Q: The target is a ricin B lectin domain-containing protein from Lichtheimia, possibly just one domain of it: MKHQAFPTGWFYIQANTHPQHVLTVVDKSWQPGARIELRPAAGEKKHQQWTYNDGFLVNRLSGCVMSVKQAKTNQTLVQGRRLPKDQADTQRWQYGPDNKITLQVHPSCSLNTQQVPRLVVDDEDQEQGGGWSCIEEFVEQTERLSL

The starting binder is a nanobody: QVQLVESGGGLVQAGGSLRLSCAVSGRTDNVFFMGWFRQAPGKEREFVATIKGFADDTLYADSVKGRFTISRDTAKNMVFLQMNSLKIEDTALYYCAVAEPGLSLAELLGGGYDYWGQGTQVTVSS

Predicted structure:
């Protein structure tokens, strides 16, 4: 089964249940603790773009990583300061064959696709949690020296 | 756990140029902000320039815009400050600083960085 991994480079994380809605750091915040929610993809895009490094989803605007406070049901997403790998169980993600985004060490904990995404535990049957698509990175001019 | 070593300071005549270097070593994988500050005798330390983020976004103090350029070489973990058209009032001890993600604008401009070098002296003579 193809692409059961996040892409290389910069990408958006779109909810399959809400086309054009992507995981977004609220208010374009640079701060740890800021919420991550679904928002329309529009305008300035860095706060809506992510890259995958060593299990971490790193936000292009802030450099913070996608996090939850605990590996429990109903936890919401925040961005956080990247922790050392051996302390980062709530910050290391994987993208599965069923289009689910789960914690690496807690694969029963997946993100639902509500406007305020939450962890759900075990294969709860939620039609709103139809999984995620990663949309290719927009290459900015600073990463290209020619037009 | 991060070490910074500045170099390139010295004595220069007004109108001249200097290039400062900052070697960044140690645990650099979470460094997001890199900046230069300066302190003249009897004055508070002031912001000069910063380079930040994955797109190398830059910000300059008004007093140095158009004369100073911050840049970096990511492969060598180096940060540079090219200083052109130097003025007597640029005389100061220049510090390199770096920080992890999460600085506010006030901290970025006010020197709330996590790690600092010892500084390199720039003296501009008439």
């Amino acid at each position: 089964m193809k692409h059961q991994a996040f892409p290389t480079g910069w990408f958006y994380i779109q909810a399959n249940t809400h086309p054009q809605h992507v995981l977004t750091v609220v208010d374009k915040s640079w701060q740890p603790g800021a919420r991550i929610e679904l928002r329309p993809a529009a305008g300035e895009k860095k706060h809506q773009q992510w890259t995958y490094n060593d299990g971490f989803l790193v936000n292009r605007l802030s450099g913070c990583v996608m996090s939850v406070k605990q590996a429990k049901t109903n936890q919401t997403l925040v961005q956080g300061r990247r922790l050392p790998k051996d302390q980062a169980d709530t910050q290391r993600w994987q993208y599965g064959p069923d289009n689910k985004i789960t914690l690496q060490v807690h694969p029963s904990c997946s993100l639902n696709t509500q406007q305020v995404p939450r962890l759900v535990v075990d294969d709860e049957d939620q039609e709103q949690g139809g999984g995620w698509s990663c949309i290719e990175e927009f290459v900015e001019q600073t990463e290209r020296l020619s037009l | 756990q991060v070490q910074l070593v500045e170099s390139g300071g010295g004595l220069v005549q007004a109108g001249g140029s200097l290039r400062l270097s900052c070697a960044v070593s140690g645990r650099t994988d979470n460094v997001f902000f890199m900046g230069w500050f300066r302190q003249a005798p009897g004055k508070e330390r002031e912001f000069v320039a910063t380079i930040k983020g994955f797109a190398d976004d830059t910000l300059y103090a008004d007093s140095v815009k158009g004369r100073f350029t911050i840049s970096r070489d990511t492969a060598k973990n180096m940060v540079f400050l090219q200083m052109n058209s130097l003025k007597i009032e640029d005389t100061a001890l220049y510090y390199c600083a770096v920080a992890e993600p999460g600085l506010s604008l006030a901290e970025l401009l006010g020197g709330g960085y996590d790690y600092w070098g010892q500084g390199t002296q720039v003296t501009v003579s008439s």

Where do they meet?

A: Numbering each chain sequentially, the binder's CDR1 lies against target Trp30, Ser62 and Gly63. CDR2 reaches target Trp10, Trp30, Lys46, Val58 and Arg60, while CDR3 meets target Gln31 and Gly63. All structures and binding outcomes here are predicted from models, not measured.

Q: Do isoleucine in place of Phe32 in the binder's CDR1 and asparagine in place of Phe54 in CDR2 strengthen or weaken the complex?

A: They are predicted to weaken it greatly. Phe32 rests on target Trp30, Ser62 and Gly63, and Phe54 on target Trp10, Val58 and Arg60. The variant has no reliable placement, perhaps because two broad nonpolar surfaces shrink at once.

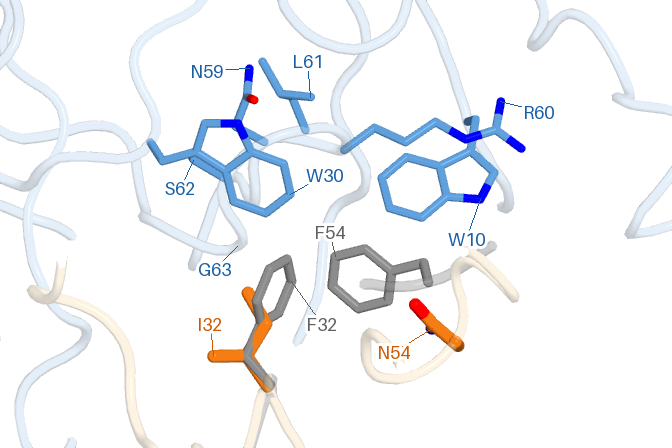
Isoleucine 32 and asparagine 54 overlaid on the starting pose near target Trp10, Trp30 and Arg60, with old side chains gray, new ones orange and target residues blue. Here and below, any dashes link polar atoms that lie close in one sampled model; a bond that most other predictions lack is treated as absent in the text.

Q: Would leucine in place of Pro101 and tryptophan in place of Leu103, both in CDR3, mature affinity?

A: No, predicted affinity erodes sharply. Pro101 lies against target Gly63, and Leu103 makes a backbone hydrogen bond with target Gln31. The variant's position is uncertain. Losing proline's rigidity or adding tryptophan's bulk could each disturb the loop.

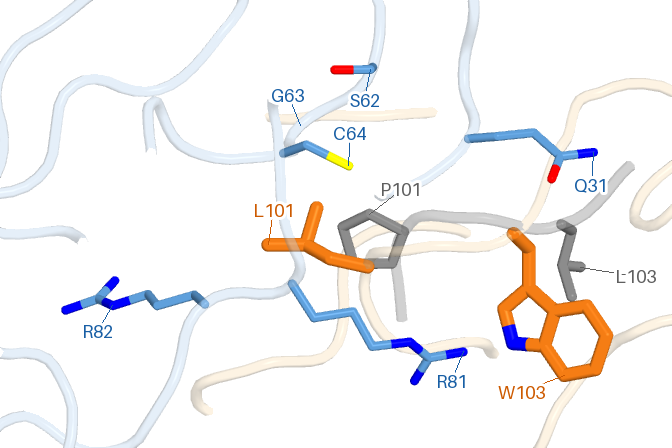
Leucine 101 and tryptophan 103 near target Gln31 and Gly63.

Q: Are tryptophan in place of Phe33 in CDR1 and serine in place of Gly102 in CDR3 expected to enhance or reduce affinity?

A: They are expected to reduce it greatly. Phe33 touches target Trp30, and Gly102 forms a backbone hydrogen bond with target Gln31. No dependable complex emerges. Both substitutions add volume, possibly where there is little room.

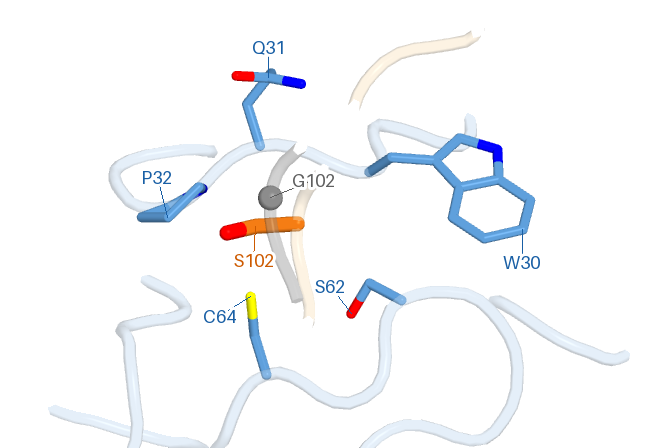
Serine 102 overlaid on the starting pose near target Trp30 and Gln31.

Q: Does serine in place of Gly53 in CDR2 strengthen or weaken binding?

A: It strengthens predicted binding, and this variant becomes the current lead. Neither residue consistently touches the target, but the pose shifts. Binder Lys52 leaves target Trp30 and hydrogen-bonds to the backbone of target Leu61, while binder Phe54 leaves target Arg60. Serine may act indirectly, by restricting the loop's shape.

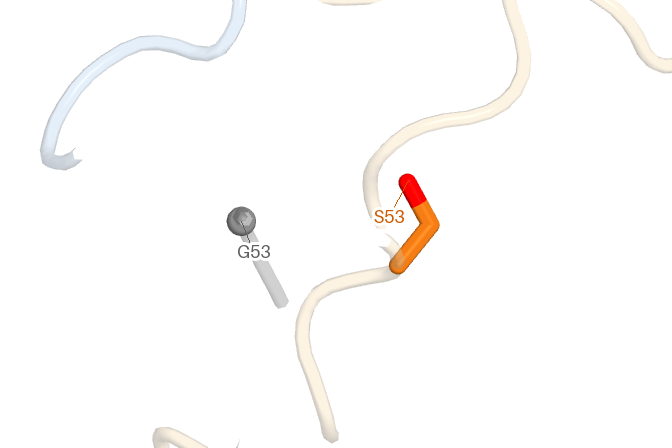
Serine in place of Gly53, with the old binder overlaid on the new pose.

Q: Would proline in place of Ala55 in CDR2, with serine in place of Gly102, count as affinity-maturing?

A: No, modelled affinity falls steeply. Ala55 sits against target Trp10, Gly102 keeps its bond to target Gln31 in the current lead, and the variant cannot be placed reliably. Serine 102 has now appeared in two large losses, suggesting a need for glycine, though each had a second substitution.

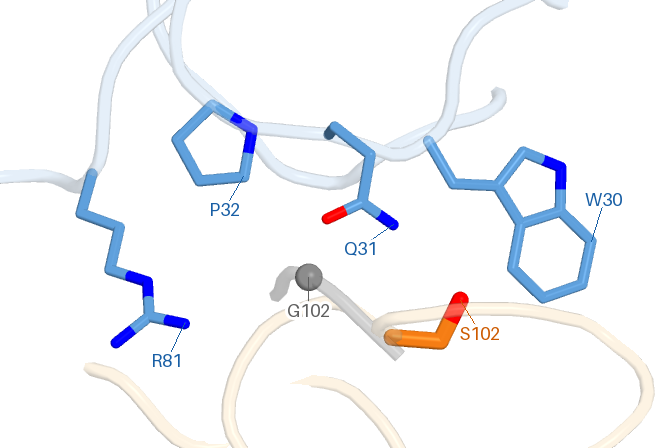
Serine 102 overlaid on the earlier pose near target Gln31 and Arg81.

Q: Should leucine in place of Asp29 in CDR1, with leucine in place of Pro101, enhance or reduce affinity?

A: A large reduction is expected. Asp29 only grazes target Arg82, whereas Pro101 touches target Gly63 and makes a backbone hydrogen bond with target Arg81. The variant's contacts are unresolved. Proline may hold CDR3 in shape, but losing a negative charge near arginine could also matter.

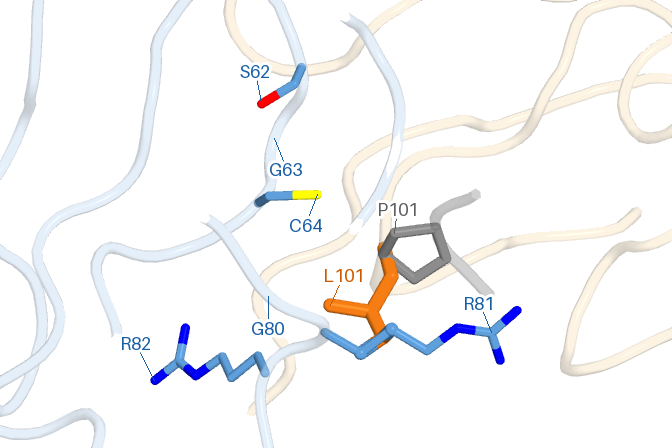
Leucine 101 near target Gly63, Arg81 and Arg82.

Q: Does phenylalanine in place of Leu108 in CDR3 strengthen or weaken the complex?

A: The prediction is a weaker complex. Leu108 nestles against target Trp30, but phenylalanine makes no lasting contact, and binder Lys52 loses its bond to target Leu61. Binder Arg27 gains a hydrogen bond to the backbone of target Arg82, and binder Ser104 meets target Trp30, apparently without compensating. The rigid ring probably fits less well than leucine.

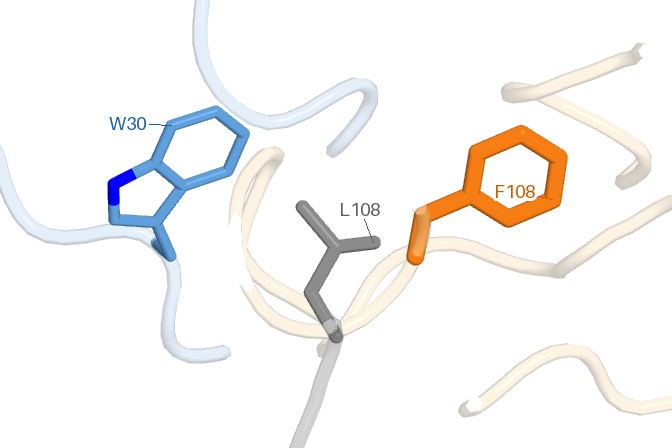
Phenylalanine in place of Leu108, with target Trp30.

Q: Would phenylalanine in place of Met34 in CDR1 and aspartate in place of Ser104 in CDR3 mature affinity?

A: Yes, predicted affinity improves, and both join the current lead. Position 34 has no consistent target contact with either side chain, and position 104 only brushes target Trp30 and Gln31 before and after. Binder Phe54 gains contact with target Thr51, but the substituted residues' own contacts do not explain the gain.

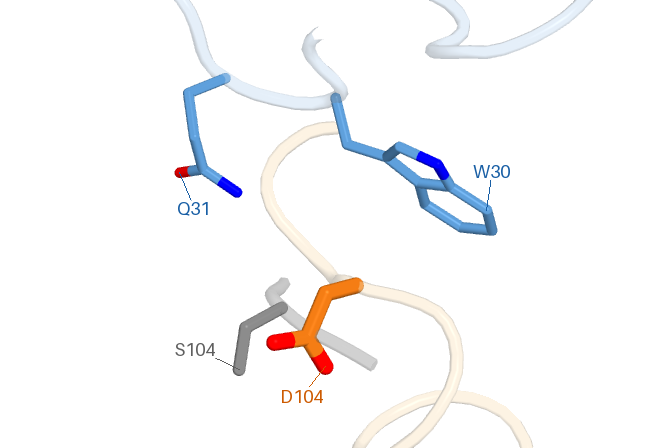
Aspartate in place of Ser104 near target Trp30 and Gln31.

Q: Are aspartate in place of Phe54 and threonine in place of Leu108 expected to be enhancing or reducing?

A: Strongly reducing, by prediction. Phe54 now covers target Trp10, Thr51, Asn53 and Val58, while Leu108 leans on target Trp30. The variant finds no settled arrangement. Smaller, polar side chains probably cover these surfaces poorly, and burying aspartate's charge would be costly.

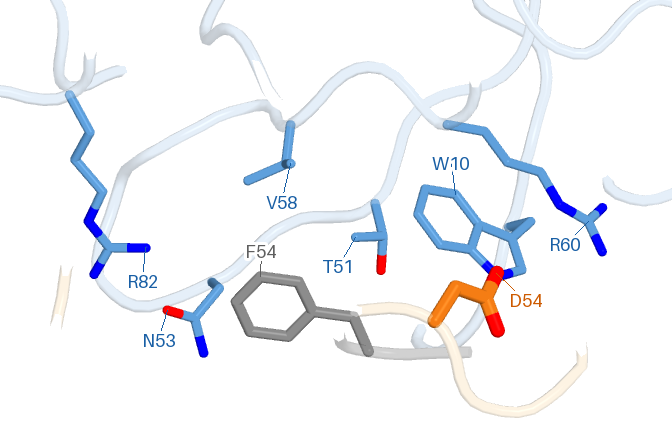
Aspartate 54 overlaid on the earlier pose near target Trp10, Thr51, Asn53 and Val58.

Q: Does histidine in place of Leu105 in CDR3 strengthen or weaken binding?

A: Neither: predicted binding is about the same, so the current lead keeps leucine. Both side chains lie against target Trp30, suggesting that histidine's flat ring can stand in for leucine there.

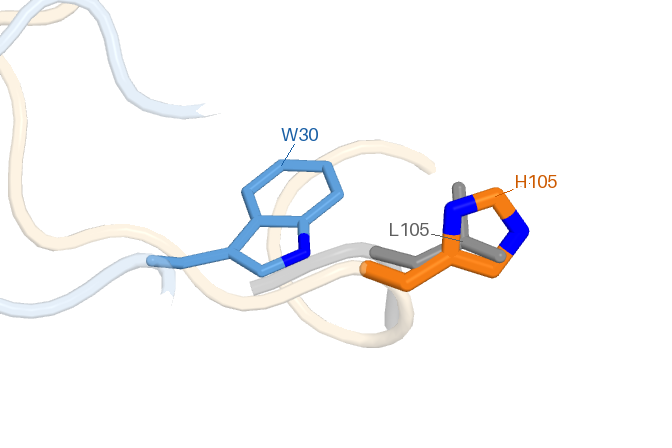
Histidine in place of Leu105 beside target Trp30.

Q: Would valine in place of Ser53 and glutamate in place of Asp57, both in CDR2, be affinity-maturing?

A: No, computed affinity drops sharply. Ser53 skims target Trp10, while Asp57 touches target Lys46 and forms a salt bridge with target Arg60. The variant's placement is unreliable. Glutamate keeps the charge, so its extra length or valine's branching may be responsible.

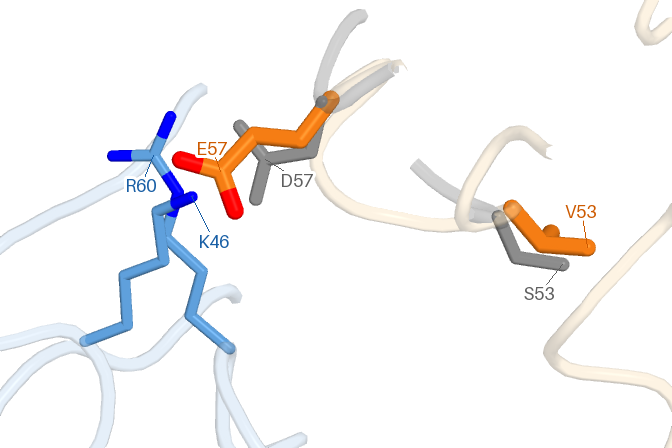
Valine 53 and glutamate 57 overlaid on the earlier pose near target Lys46 and Arg60.

Q: Should serine in place of Asp104 and threonine in place of Leu105 enhance or reduce affinity?

A: They are expected to reduce it substantially. Asp104 lightly touches target Trp30 and Gln31, Leu105 rests on that tryptophan, and the variant yields no trustworthy complex. Earlier leads tolerate serine 104, so suspicion falls on threonine, which may offer less surface than leucine or histidine. It is not tested alone.

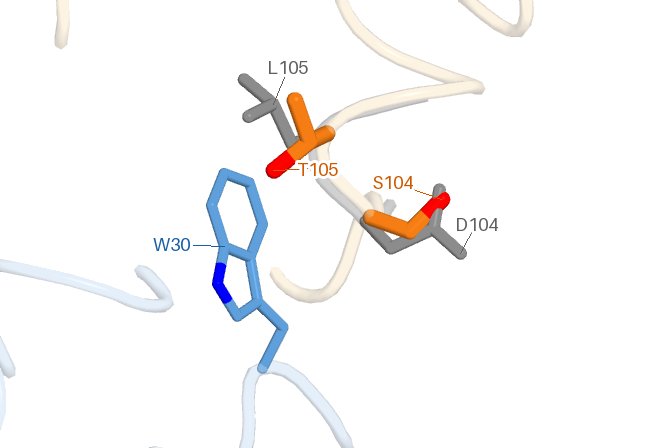
Serine 104 and threonine 105 overlaid on the earlier pose near target Trp30.

Q: Do glutamine in place of Lys52 in CDR2 and serine in place of Pro101 strengthen or weaken the complex?

A: They weaken the modelled complex greatly. Lys52 hydrogen-bonds to the backbone of target Arg60 and Leu61, despite the like charge of target Lys46 nearby. Pro101 contacts target Gly63, Cys64 and Arg81. The variant's contacts cannot be established. Glutamine would remove the repulsion, but it may miss those bonds, and serine may loosen CDR3.

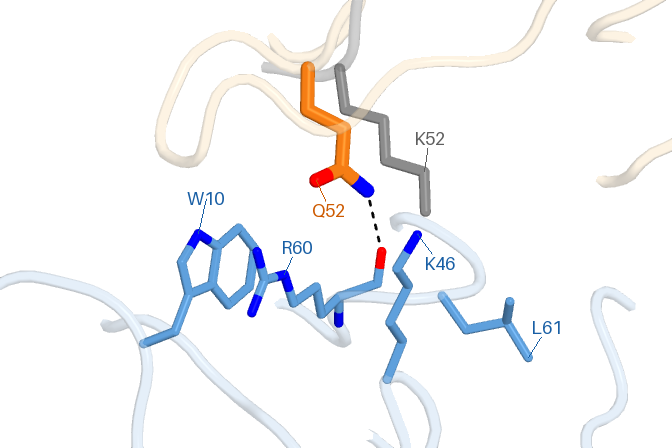
Glutamine in place of Lys52 near target Lys46, Arg60 and Leu61.

Q: Would phenylalanine in place of Asn30 in CDR1 and tyrosine in place of Leu103 mature affinity?

A: Yes, predicted affinity rises, making this the current lead. Asn30 touches target Arg82 and hydrogen-bonds to its backbone. Phenylalanine gives up that bond but spreads across target Arg82, Leu83 and Pro84, whose nonpolar carbons plausibly suit a ring. Tyrosine, like Leu103, only grazes target Trp30 and Gln31.

Binder Thr50 and Lys52 also gain contact with target Leu147, and binder Thr58 forms a backbone-to-backbone hydrogen bond with target Ser146. Neither substitution can be credited alone.

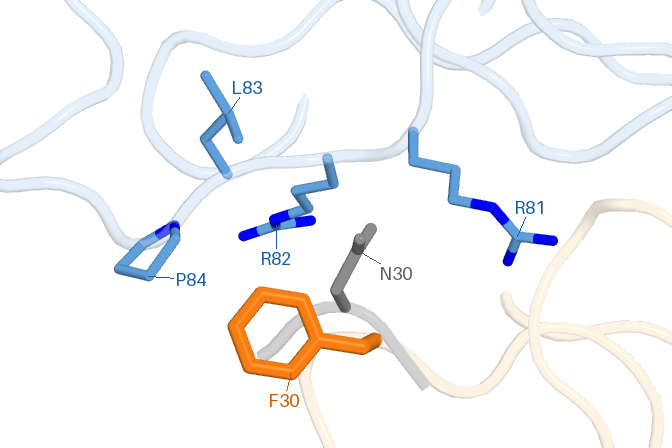
Phenylalanine in place of Asn30 beside target Arg82, Leu83 and Pro84.

Q: Are methionine in place of Phe34 and asparagine in place of Phe54 expected to be enhancing or reducing?

A: They are expected to be strongly reducing. Phe34 makes no regular target contact, whereas Phe54 covers target Trp10, Thr51, Asn53 and Val58 and has a backbone hydrogen bond with that tryptophan. The variant has no convincing placement. Since earlier leads carry methionine 34, losing the ring at 54 is the likelier cause.

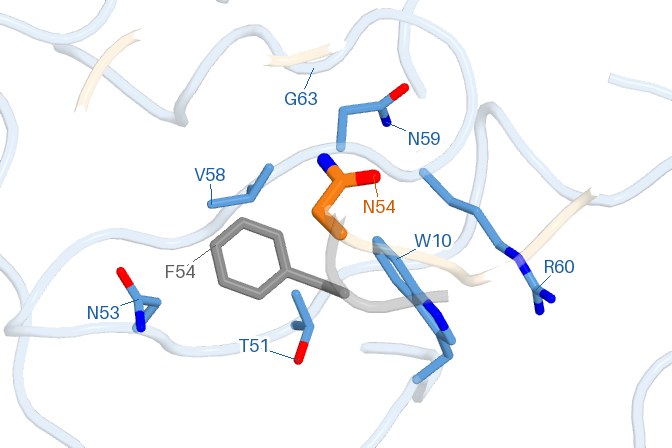
Asparagine 54 overlaid on the earlier pose near target Trp10, Thr51, Asn53 and Val58.

Q: Does arginine in place of Lys52 strengthen or weaken binding?

A: It weakens predicted binding. Arginine keeps the hydrogen bonds to the backbone of target Arg60 and Leu61 but loses contact with target Leu147. Binder Thr50 also leaves that leucine, binder Thr58 loses its bond to target Ser146, and binder Glu100 loses a salt bridge with target Arg81. The bulkier charged group may displace the target's C-terminal tail.

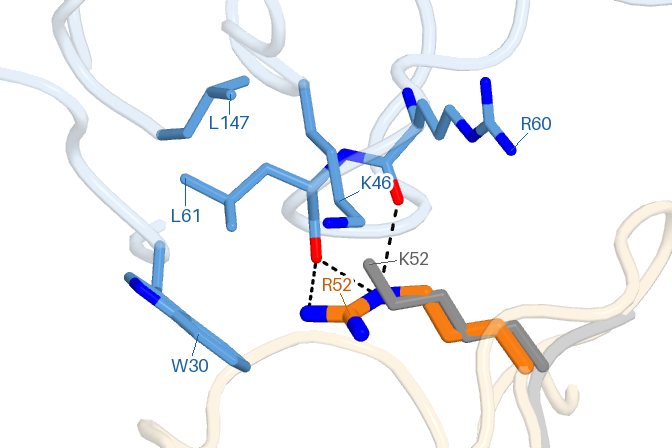
Arginine in place of Lys52 near target Arg60, Leu61 and Leu147.

Q: Would leucine in place of both Phe30 and Phe32 mature affinity?

A: No, predicted affinity erodes severely. Phe30 covers target Arg82, Leu83 and Pro84, and Phe32 lies over target Ser62 and Gly63. The variant's position is unresolved. Leucine is still hydrophobic, so a flat ring may matter at one or both positions.

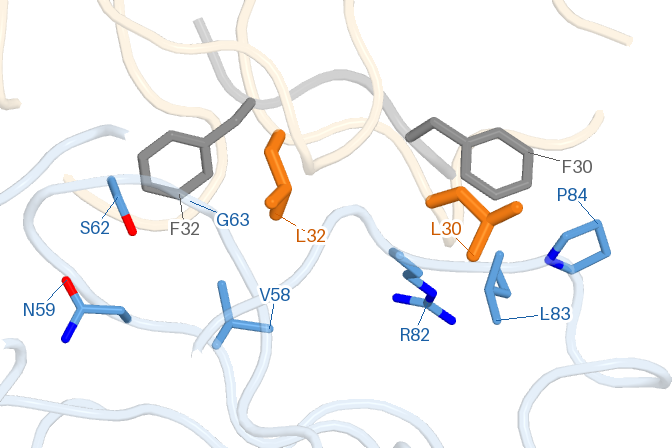
Leucines 30 and 32 near target Ser62, Gly63, Arg82, Leu83 and Pro84.

Q: Which design comes out best overall?

A: The one carrying Phe30, Phe34, Ser53, Tyr103 and Asp104. It is predicted to bind far better than the start, with a confidently modelled interface: QVQLVESGGGLVQAGGSLRLSCAVSGRTDFVFFFGWFRQAPGKEREFVATIKSFADDTLYADSVKGRFTISRDTAKNMVFLQMNSLKIEDTALYYCAVAEPGYDLAELLGGGYDYWGQGTQVTVSS

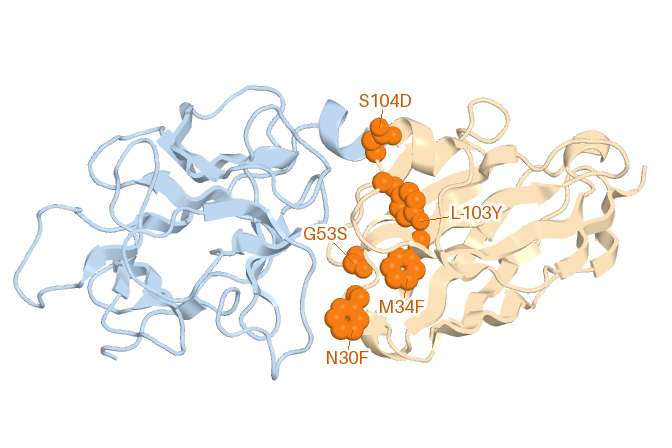
The whole final complex, target pale blue and binder pale orange, with side chains that differ from the start as orange spheres.

Q: What does this target want from a binder?

A: The predictions favor aromatic rings at binder positions 30, 32 and 54, covering the target's Arg82 to Pro84, Ser62 and Gly63, and Trp10 patches respectively. Binder Phe33, Leu105 and Leu108 supply nonpolar surface around target Trp30, with histidine tolerated at 105.

They also favor binder Lys52 for bonding to the backbone of target Arg60 and Leu61 while touching Leu147, serine over glycine at 53, and Pro101 and Gly102 for CDR3's backbone bonds. Acidic binder residues meet the target's positive charges: Asp56 with Arg144, Asp57 with Lys46 and Arg60, and Glu100 with Arg81.

The clearest things to avoid are arginine at 52 and phenylalanine at 108, each tested alone. Small polar residues at 54 and replacements for Pro101 or Gly102 repeatedly accompany large predicted losses, though only in paired substitutions.